User: The target is the tRNA threonylcarbamoyladenosine biosynthesis protein TsaE from Gammaproteobacteria.

Target sequence: MSEPEAFHTTTEAETLALGKKLAARLSDGGIVYLSGDLGVGKTTLVRGLLRALGFAGRVKSPSYGLIESYEVDGLAVHHLDLYRLGHGEEIAYLGLEDLIDEGTLLLIEWPERGEGWLPTADWLIHIDDHAGEGQRRIRLEANARSD

Starting antibody, with heavy (HC) and light (LC) chains each numbered sequentially: VH: DVQLQESGPSLVKPSQTLSLTCSVTGDSISSKQWSWIRKFPGNRLEYMGYVFKDGITVYNPSLKSRISITRDTSKNQYYLDLNSVTTEDTATYYCANLRRHYWGQGTLVTVSA VL: DIVLTQSPATLSVTPGNSVSLSCRASQSVNGFLHWYQQKSHESPRLLIKYASTRLSGIPSRFRGRGRGTRFRLSINSVETEDFGMYFCQQSFERPVTFGGGTKLEIK

In silico complex, binder last:
């Protein structure tokens, strides 16, 4: 029973701390889709996750290049932000297959911009603005969409 | 040195449940995805599904109503149950982890009256 | 489901010659295609991941290429230990699917 596990945060610090719980689920690698509206805290959650995995450096939002890459304790982490993606076919030129290895974690923001061009995710994370008062609801689920 | 070893019956009657065990040594099954794959006579391979922690499973839709994959982390084992088998389920069954490139030796299961 | 069609079904070759095996996907799998070798009485062995990346310990005579829907596995100067079955496998879309295989046999 893959029921979504839900978390609620009221501060940016709490969203960062949630990354610790996610790190235990994601430390073996995989493909993760991160969804939610602009400014809801997706990049903050990624920062928290990377720090919990052991990354001590500066975490940058992927901007013009679409990808920021890190190595953490033998795990390669690639953080993609497809917000500025013009067409899904542009993904074919990112060379994701050259980046992926047995110990690779691929974190993809705005995966809907790449629909049809991205490999199937192992995990889905959705963040929304709960009641619009700075509260966030973060839902984590294993992707079981092969019903 | 990770090793996967299938065990279970080599002969199952039609309409019964095919039940197999995969024993894993040299690594913990706790946080990894563990799969079952089968090879039919004629060399066709079929990915059946996997189990992950917290009871998370993903199954091939062609098998969804008949398949169950479970695990026991205290024994470092995971299991396949395939219900209502027919002779078309005769195959060599492999336990595997495709992400880590681990495969068992395979076990032939024949479904026959 | 994504169907992978391998050709030829059987390929007979004299050791020392080179061969190319084909895998065609029913829809694009981008670069998410992998090649396995399976010898008699053995489990499958991954040779090439993600179209072109050899796993550690795989001889350099094995080379993969392709993207999208058309992929090839080349074996330069086939050796006697290379005879057996070869399968392609895609990991782009669930369920994971395999090709029907190519049997590489001695001429």
């Amino acid at each position: 029973m893959s029921e979504p596990e839900a978390f609620h945060t009221t501060t940016e610090a709490e969203t960062l701390a949630l990354g610790k719980k996610l790190a235990a689920r994601l430390s073996d690698g995989g493909i993760v889709y991160l969804s939610g509206d602009l400014g809801v805290g997706k990049t903050t959650l990624v920062r928290g996750l990377l720090r919990a995995l052991g990354f001590a450096g500066r975490v940058k939002s992927p901007s013009y290049g679409l990808i920021e890459s890190y190595e953490v304790d033998g795990l390669a982490v690639h953080h993609l932000d497809l917000y500025r993606l013009g067409h899904g076919e542009e993904i074919a030129y990112l060379g994701l297959e050259d980046l992926i290895d047995e110990g690779t974690l691929l974190l993809i923001e705005w995966p809907e911009r790449g629909e049809g061009w991205l490999p199937t995710a192992d995990w889905l994370i959705h963040i929304d603005d709960h009641a619009g008062e700075g509260q966030r609801r973060i839902r984590l689920e294993a992707n079981a969409r092969s019903d | 040195d990770v090793q996967l070893q299938e065990s279970g019956p080599s002969l199952v009657k039609p309409s019964q449940t095919l039940s197999l065990t995969c024993s894993v040594t040299g690594d913990s099954i706790s946080s990894k995805q563990w799969s079952w794959i089968r090879k039919f006579p004629g060399n066709r391979l079929e990915y059946m599904g996997y189990v992950f922690k917290d009871g998370i499973t993903v199954y091939n839709p062609s098998l969804k109503s008949r398949i169950s994959i479970t695990r026991d982390t205290s024994k470092n084992q995971y299991y396949l149950d395939l219900n209502s088998v027919t002779t078309e389920d005769t195959a060599t069954y492999y336990c595997a982890n495709l992400r880590r490139h681990y495969w068992g030796q395979g076990t032939l299961v024949t479904v026959s009256a | 489901d994504i169907v992978l069609t391998q050709s030829p079904a059987t390929l007979s070759v004299t050791p020392g010659n080179s061969v190319s095996l084909s895998c065609r996907a029913s829809q694009s799998v981008n670069g998410f295609l992998h090649w396995y070798q399976q010898k008699s009485h053995e489990s499958p062995r991954l040779l090439i991941k993600y179209a072109s990346t050899r796993l550690s310990g795989i001889p350099s005579r094995f080379r993969g290429r392709g993207r999208g829907t058309r992929f090839r596995l080349s074996i330069n100067s086939v050796e006697t230990e290379d005879f057996g079955m070869y399968f392609c496998q895609q990991s782009f879309e669930r369920p994971v699917t395999f090709g029907g295989g190519t049997k590489l046999e001695i001429k």

Expert: All structures and binding changes here come from computational modelling of the interface, not from measurement.

User: The first mutant changes LC E to R at position 93. What happens?

Expert: The starting antibody has no reliable pose, so LC E93, in CDR-L3, has no contacts to report. Predicted binding is much stronger, making this the running best. LC R93 hydrogen-bonds to the backbone of target L118. Reversing the charge probably also suits this acidic surface.

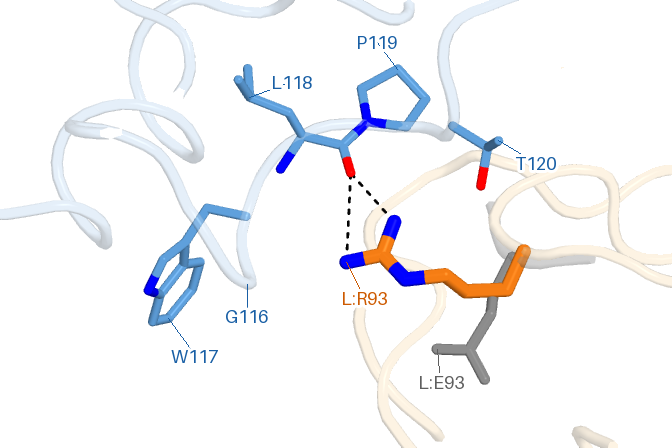
LC E to R at position 93 near target L118, with the old side chain gray, the new one orange and target residues blue. Throughout, dashed lines are the polar contacts of just the one model drawn; the text goes by what most predictions agree on, which may be fewer bonds.

User: What about LC F to L at position 32?

Expert: This CDR-L1 ring rests against target I100 and P119. Predicted affinity is essentially unchanged, so the running best stands. Leucine keeps both contacts and adds target E97, suggesting that another hydrophobic side chain can serve here.

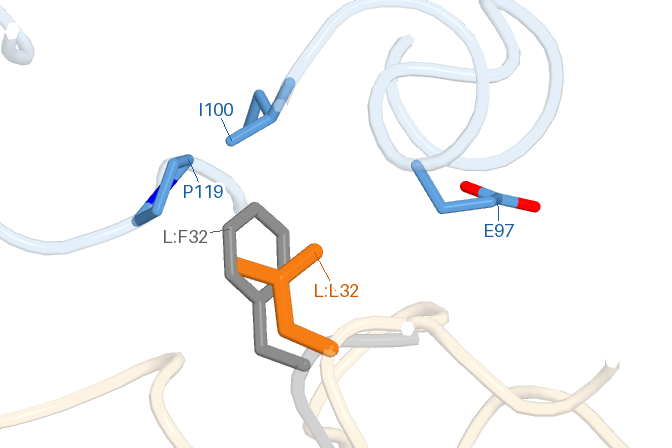
LC F to L at position 32, with target E97, I100 and P119.

User: And HC F to E at position 52 with K to V at 53?

Expert: In CDR-H2, HC F52 lies against target D122, W123 and A142, while HC K53 contacts target R25 and hydrogen-bonds to the A24 and R25 backbone. Predicted affinity increases, and both changes carry forward. HC E52 keeps target W123 and A142, HC V53 only grazes the surface, and HC D54 now meets target W123. Removing positive charge beside target R25 may help, but neither change is tested alone.

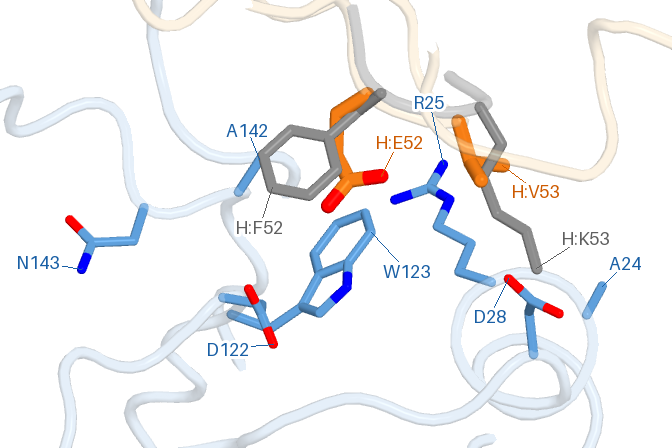
HC F to E at position 52 and K to V at 53, with target R25, W123 and A142.

User: How does LC F to D at position 32 fare?

Expert: The ring covers target I100 and P119. Predicted binding is far weaker, and the change is dropped. No dependable pose remains, probably because a carboxylate fits poorly on a hydrophobic patch beside target E97.

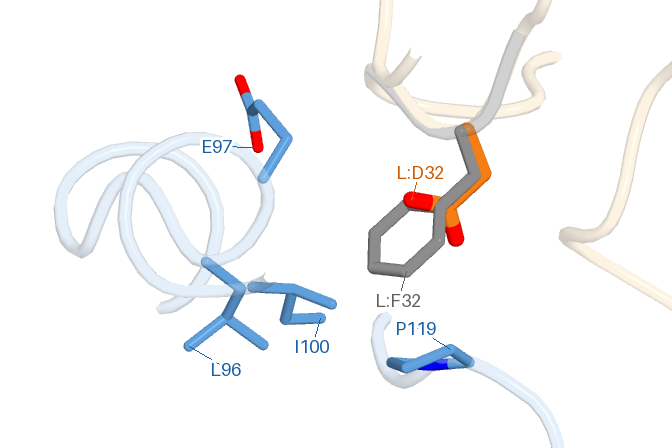
LC F to D at position 32, overlaid on the earlier pose with target E97, I100 and P119.

User: Suppose we change HC K to R at position 32, HC Q to R at 33 and LC N to H at 30?

Expert: In CDR-H1, HC K32 contacts target D28 and HC Q33 brushes target D122. LC N30 hydrogen-bonds to the target W117 backbone. Predicted affinity is higher, and all three join the running best. HC R32 and R33 form salt bridges with target D28 and D122, respectively. LC H30 leans on target W117 and bonds to the G116 backbone. The charge pairs plausibly outweigh some hydrogen bonds lost elsewhere, though the credit cannot be divided.

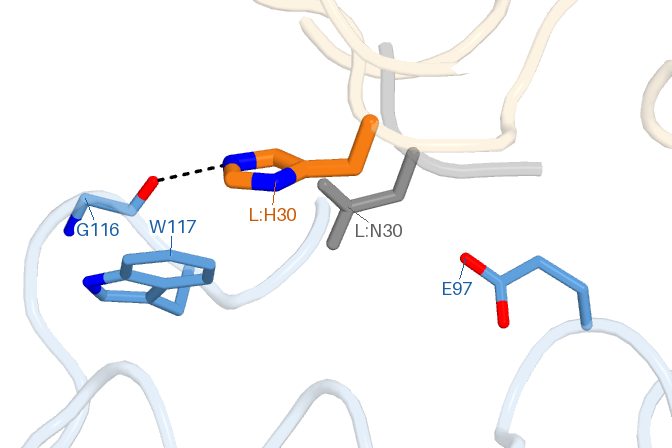
LC N to H at position 30, with target G116 and W117.

User: What about HC S to K at position 31, HC R to A at 99 and LC F to E at 32?

Expert: HC S31 skims target D28. HC R99, in CDR-H3, forms salt bridges with target D28 and D122 and bonds to the G29 backbone. LC F32 contacts target E97, I100 and P119. Predicted affinity decreases sharply, so none is kept. The pose becomes uncertain. Either removing the bridging arginine or putting another acid on the hydrophobic patch could explain it.

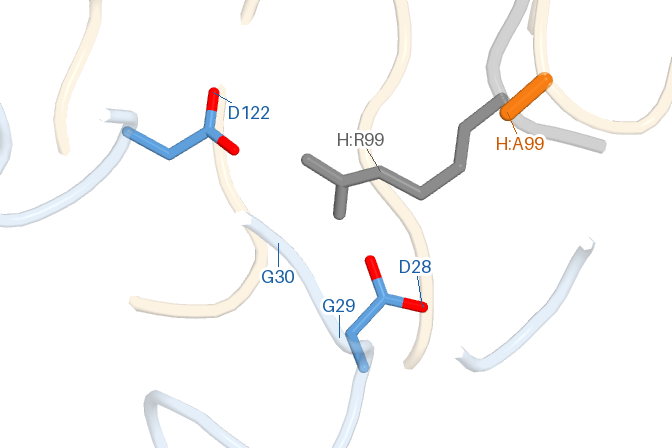
HC R to A at position 99, overlaid on the earlier pose with target D28, G29 and D122.

User: And in the LC, G to S at position 31, F to S at 92 and R to G at 94?

Expert: The LC G31 backbone bonds to target E97. LC F92 lies along target W117, L118 and P119, with its backbone bonded to T120. LC R94 contacts target T120 and bonds to the N143 and R145 backbone. Predicted binding is much weaker, and the set is discarded. No convincing pose emerges, perhaps because CDR-L3 loses two large anchoring side chains.

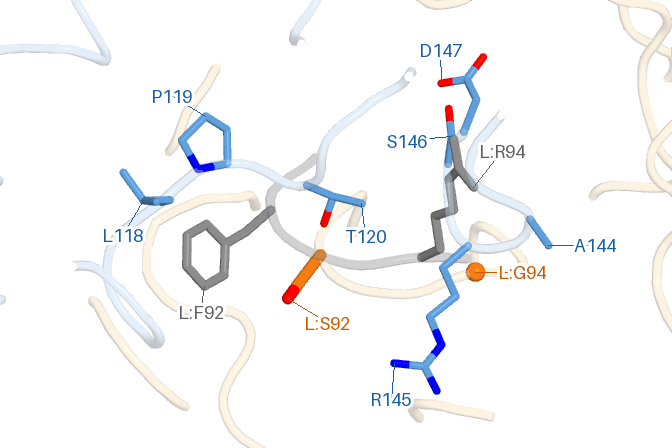
LC F to S at position 92 and R to G at 94, with target P119, T120 and R145.

User: What comes of HC S to R at position 31, HC D to E at 54 and LC V to P at 96?

Expert: HC S31 skims target D28, HC D54 sits against target R25 and W123, and LC V96 makes no lasting contact. Predicted affinity holds about level, leaving the running best in place. HC E54 gains a salt bridge with target R25, while the other two contribute little contact. Losses elsewhere, including HC E52 against target W123, may offset it.

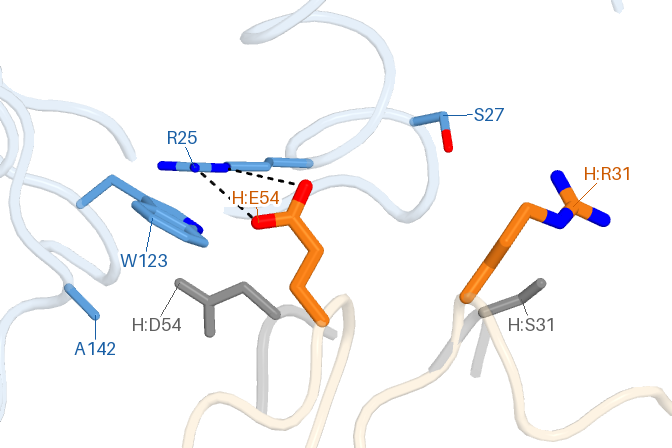
HC S to R at position 31 and D to E at 54, with target R25, S27 and W123.

User: How about HC S to R at position 31, HC D to G at 54 and LC S to D at 91?

Expert: The HC residues start with the same contacts, and LC S91 has no steady partner. Predicted binding is stronger, so this becomes the running best. HC V53 settles against target R25, but the new residues make little or no contact. The contacts do not explain the gain well.

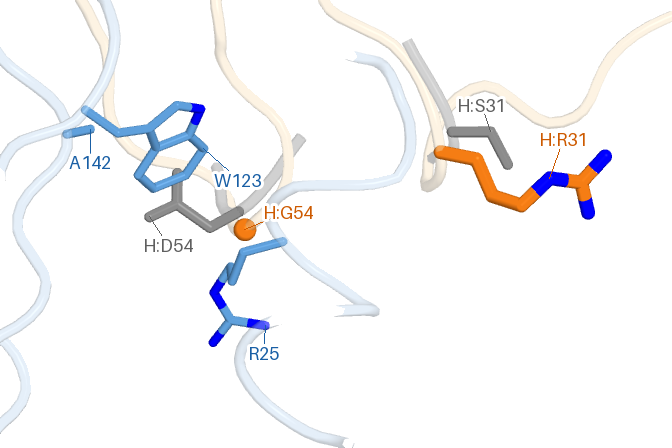
HC S to R at position 31 and D to G at 54, with target R25 and W123.

User: What about HC V to N at position 58 with LC R to Y at 93?

Expert: HC V58 rests on target A144. LC R93 bonds to the target L118 backbone and contacts D147. Predicted affinity is lower, and both are left behind. HC N58 makes only glancing contact, while LC Y93 keeps target D147 but loses the hydrogen bond. That loss, along with the positive charge, may be responsible.

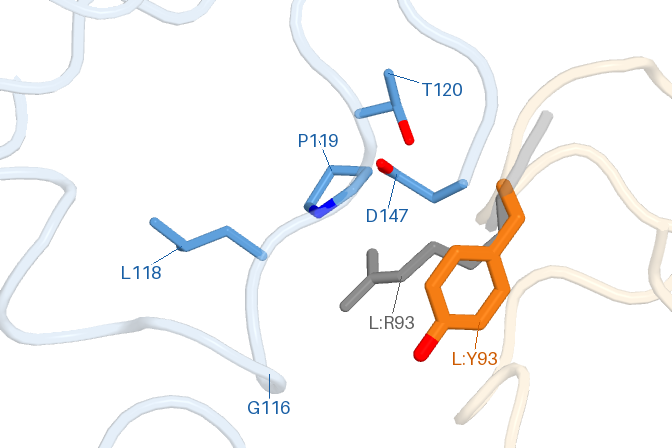
LC R to Y at position 93, with target L118 and D147.

User: And HC V to Q at position 58 alone?

Expert: The valine sits on target A144. Predicted binding is about the same, so valine stays. Glutamine only brushes target N143 and A144, while LC R94 picks up target S146. This position appears tolerant, which points tentatively to LC position 93 in the previous mutant.

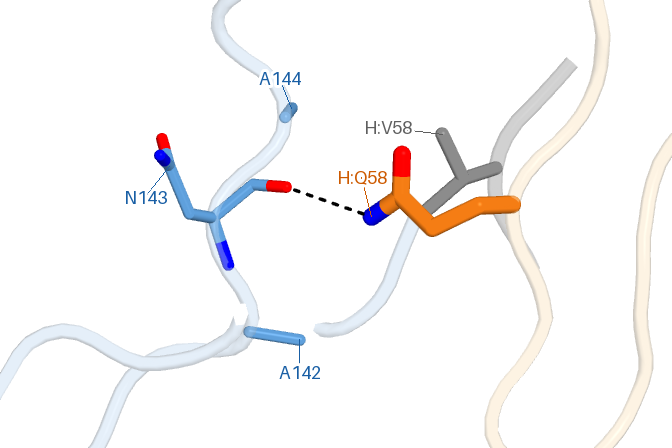
HC V to Q at position 58, with target N143 and A144.

User: Suppose we change HC R to I at position 32, HC R to P at 100 and LC R to H at 93?

Expert: Both HC arginines form salt bridges with target D28, and LC R93 engages target L118 and D147. Predicted affinity decreases steeply, and the running best stands. No trustworthy pose remains. Removing three positive charges probably undermines the match to the acidic surface, and proline may also distort CDR-H3.

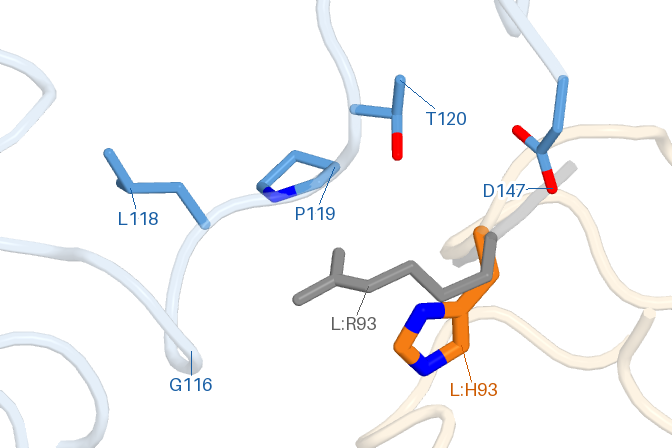
LC R to H at position 93, with target L118 and D147.

User: What about HC R to L at position 99 with LC F to Y at 32?

Expert: HC R99 bridges target D28 and D122, and LC F32 covers target I100 and P119. Predicted binding is far weaker, so neither is adopted. HC L99 loses both salt bridges, and LC Y32 contacts target E97 and P119 but not I100. HC H101 and LC K49 also lose their hold on target E102. The missing arginine is a likely cause, though tyrosine may contribute.

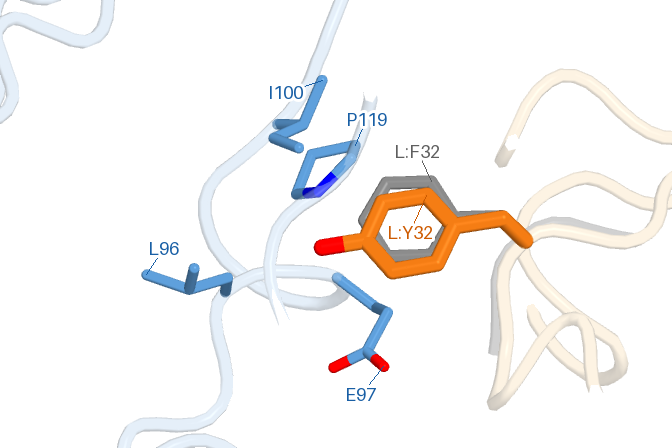
LC F to Y at position 32, with target E97, I100 and P119.

User: And HC R to Y at position 32 with LC R to L at 93?

Expert: HC R32 pairs with target D28, and LC R93 engages target L118 and D147. Predicted affinity decreases, and both arginines stay. HC Y32 touches target D28 without a salt bridge, while LC L93 merely grazes target T120. Uncharged bulk seems a poor substitute at one or both sites.

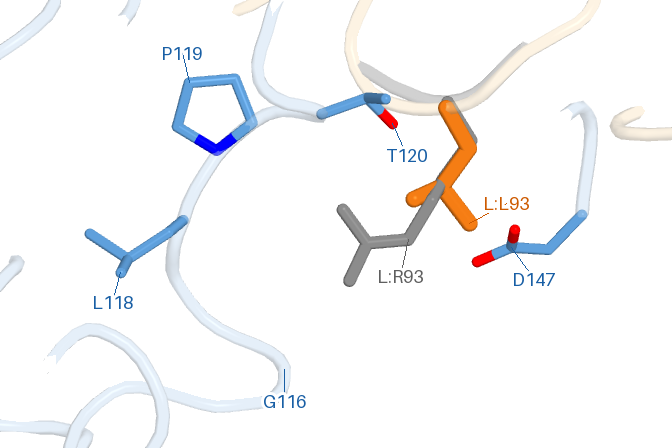
LC R to L at position 93, with target L118, T120 and D147.

User: How about HC R to Y at position 32, HC Y to F at 50 and LC F to I at 92?

Expert: HC R32 pairs with target D28, HC Y50 brushes target D122 and N143, and LC F92 spans target W117 through T120. Predicted affinity is lower, so the running best remains. The salt bridge disappears, and HC F50 has no steady contact. LC I92 keeps target P119 and the backbone bonds to T120 but loses W117 and L118. Lost charge and reduced hydrophobic coverage may both matter.

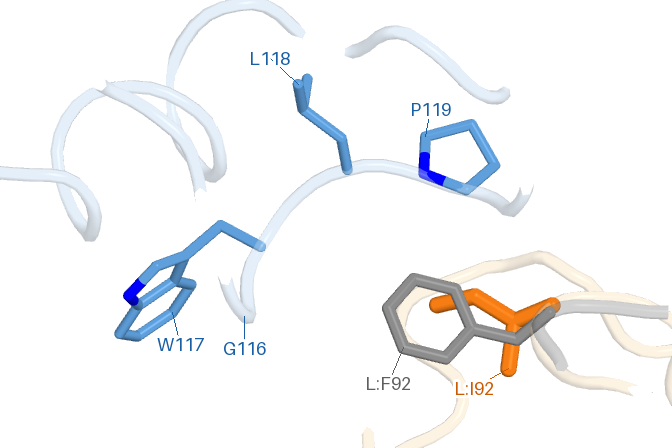
LC F to I at position 92, with target W117, L118 and P119.

User: Which design is best overall, and what does this target want?

Expert: The best comes from the ninth mutant, with much stronger predicted binding than the start and a confidently modelled interface.

Final sequence: VH: DVQLQESGPSLVKPSQTLSLTCSVTGDSISRRRWSWIRKFPGNRLEYMGYVEVGGITVYNPSLKSRISITRDTSKNQYYLDLNSVTTEDTATYYCANLRRHYWGQGTLVTVSA VL: DIVLTQSPATLSVTPGNSVSLSCRASQSVHGFLHWYQQKSHESPRLLIKYASTRLSGIPSRFRGRGRGTRFRLSINSVETEDFGMYFCQQDFRRPVTFGGGTKLEIK

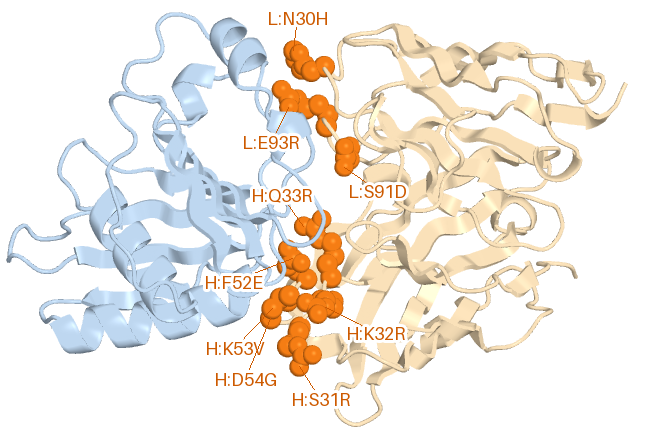
The final complex, with the target pale blue, the antibody pale orange and side chains that differ from the start as orange spheres.

The predictions favor arginines at HC positions 32, 33, 99 and 100, facing target D28 and D122, although these are only changed in combinations. The clearest single gain is LC R93, which bonds to the target L118 backbone. LC R94 holds the backbone around target N143, and framework residues LC K49 and R67 pair with target D101, E102 and E97.

They also favor hydrophobic cover: phenylalanine or leucine at LC position 32 over target I100 and P119, and probably an aromatic ring at LC position 92 along target W117 to P119. HC position 58 looks more forgiving. The things to avoid are acids at LC positions 32 and 93, stripping the arginines around target D28, and shrinking the CDR-L3 anchors.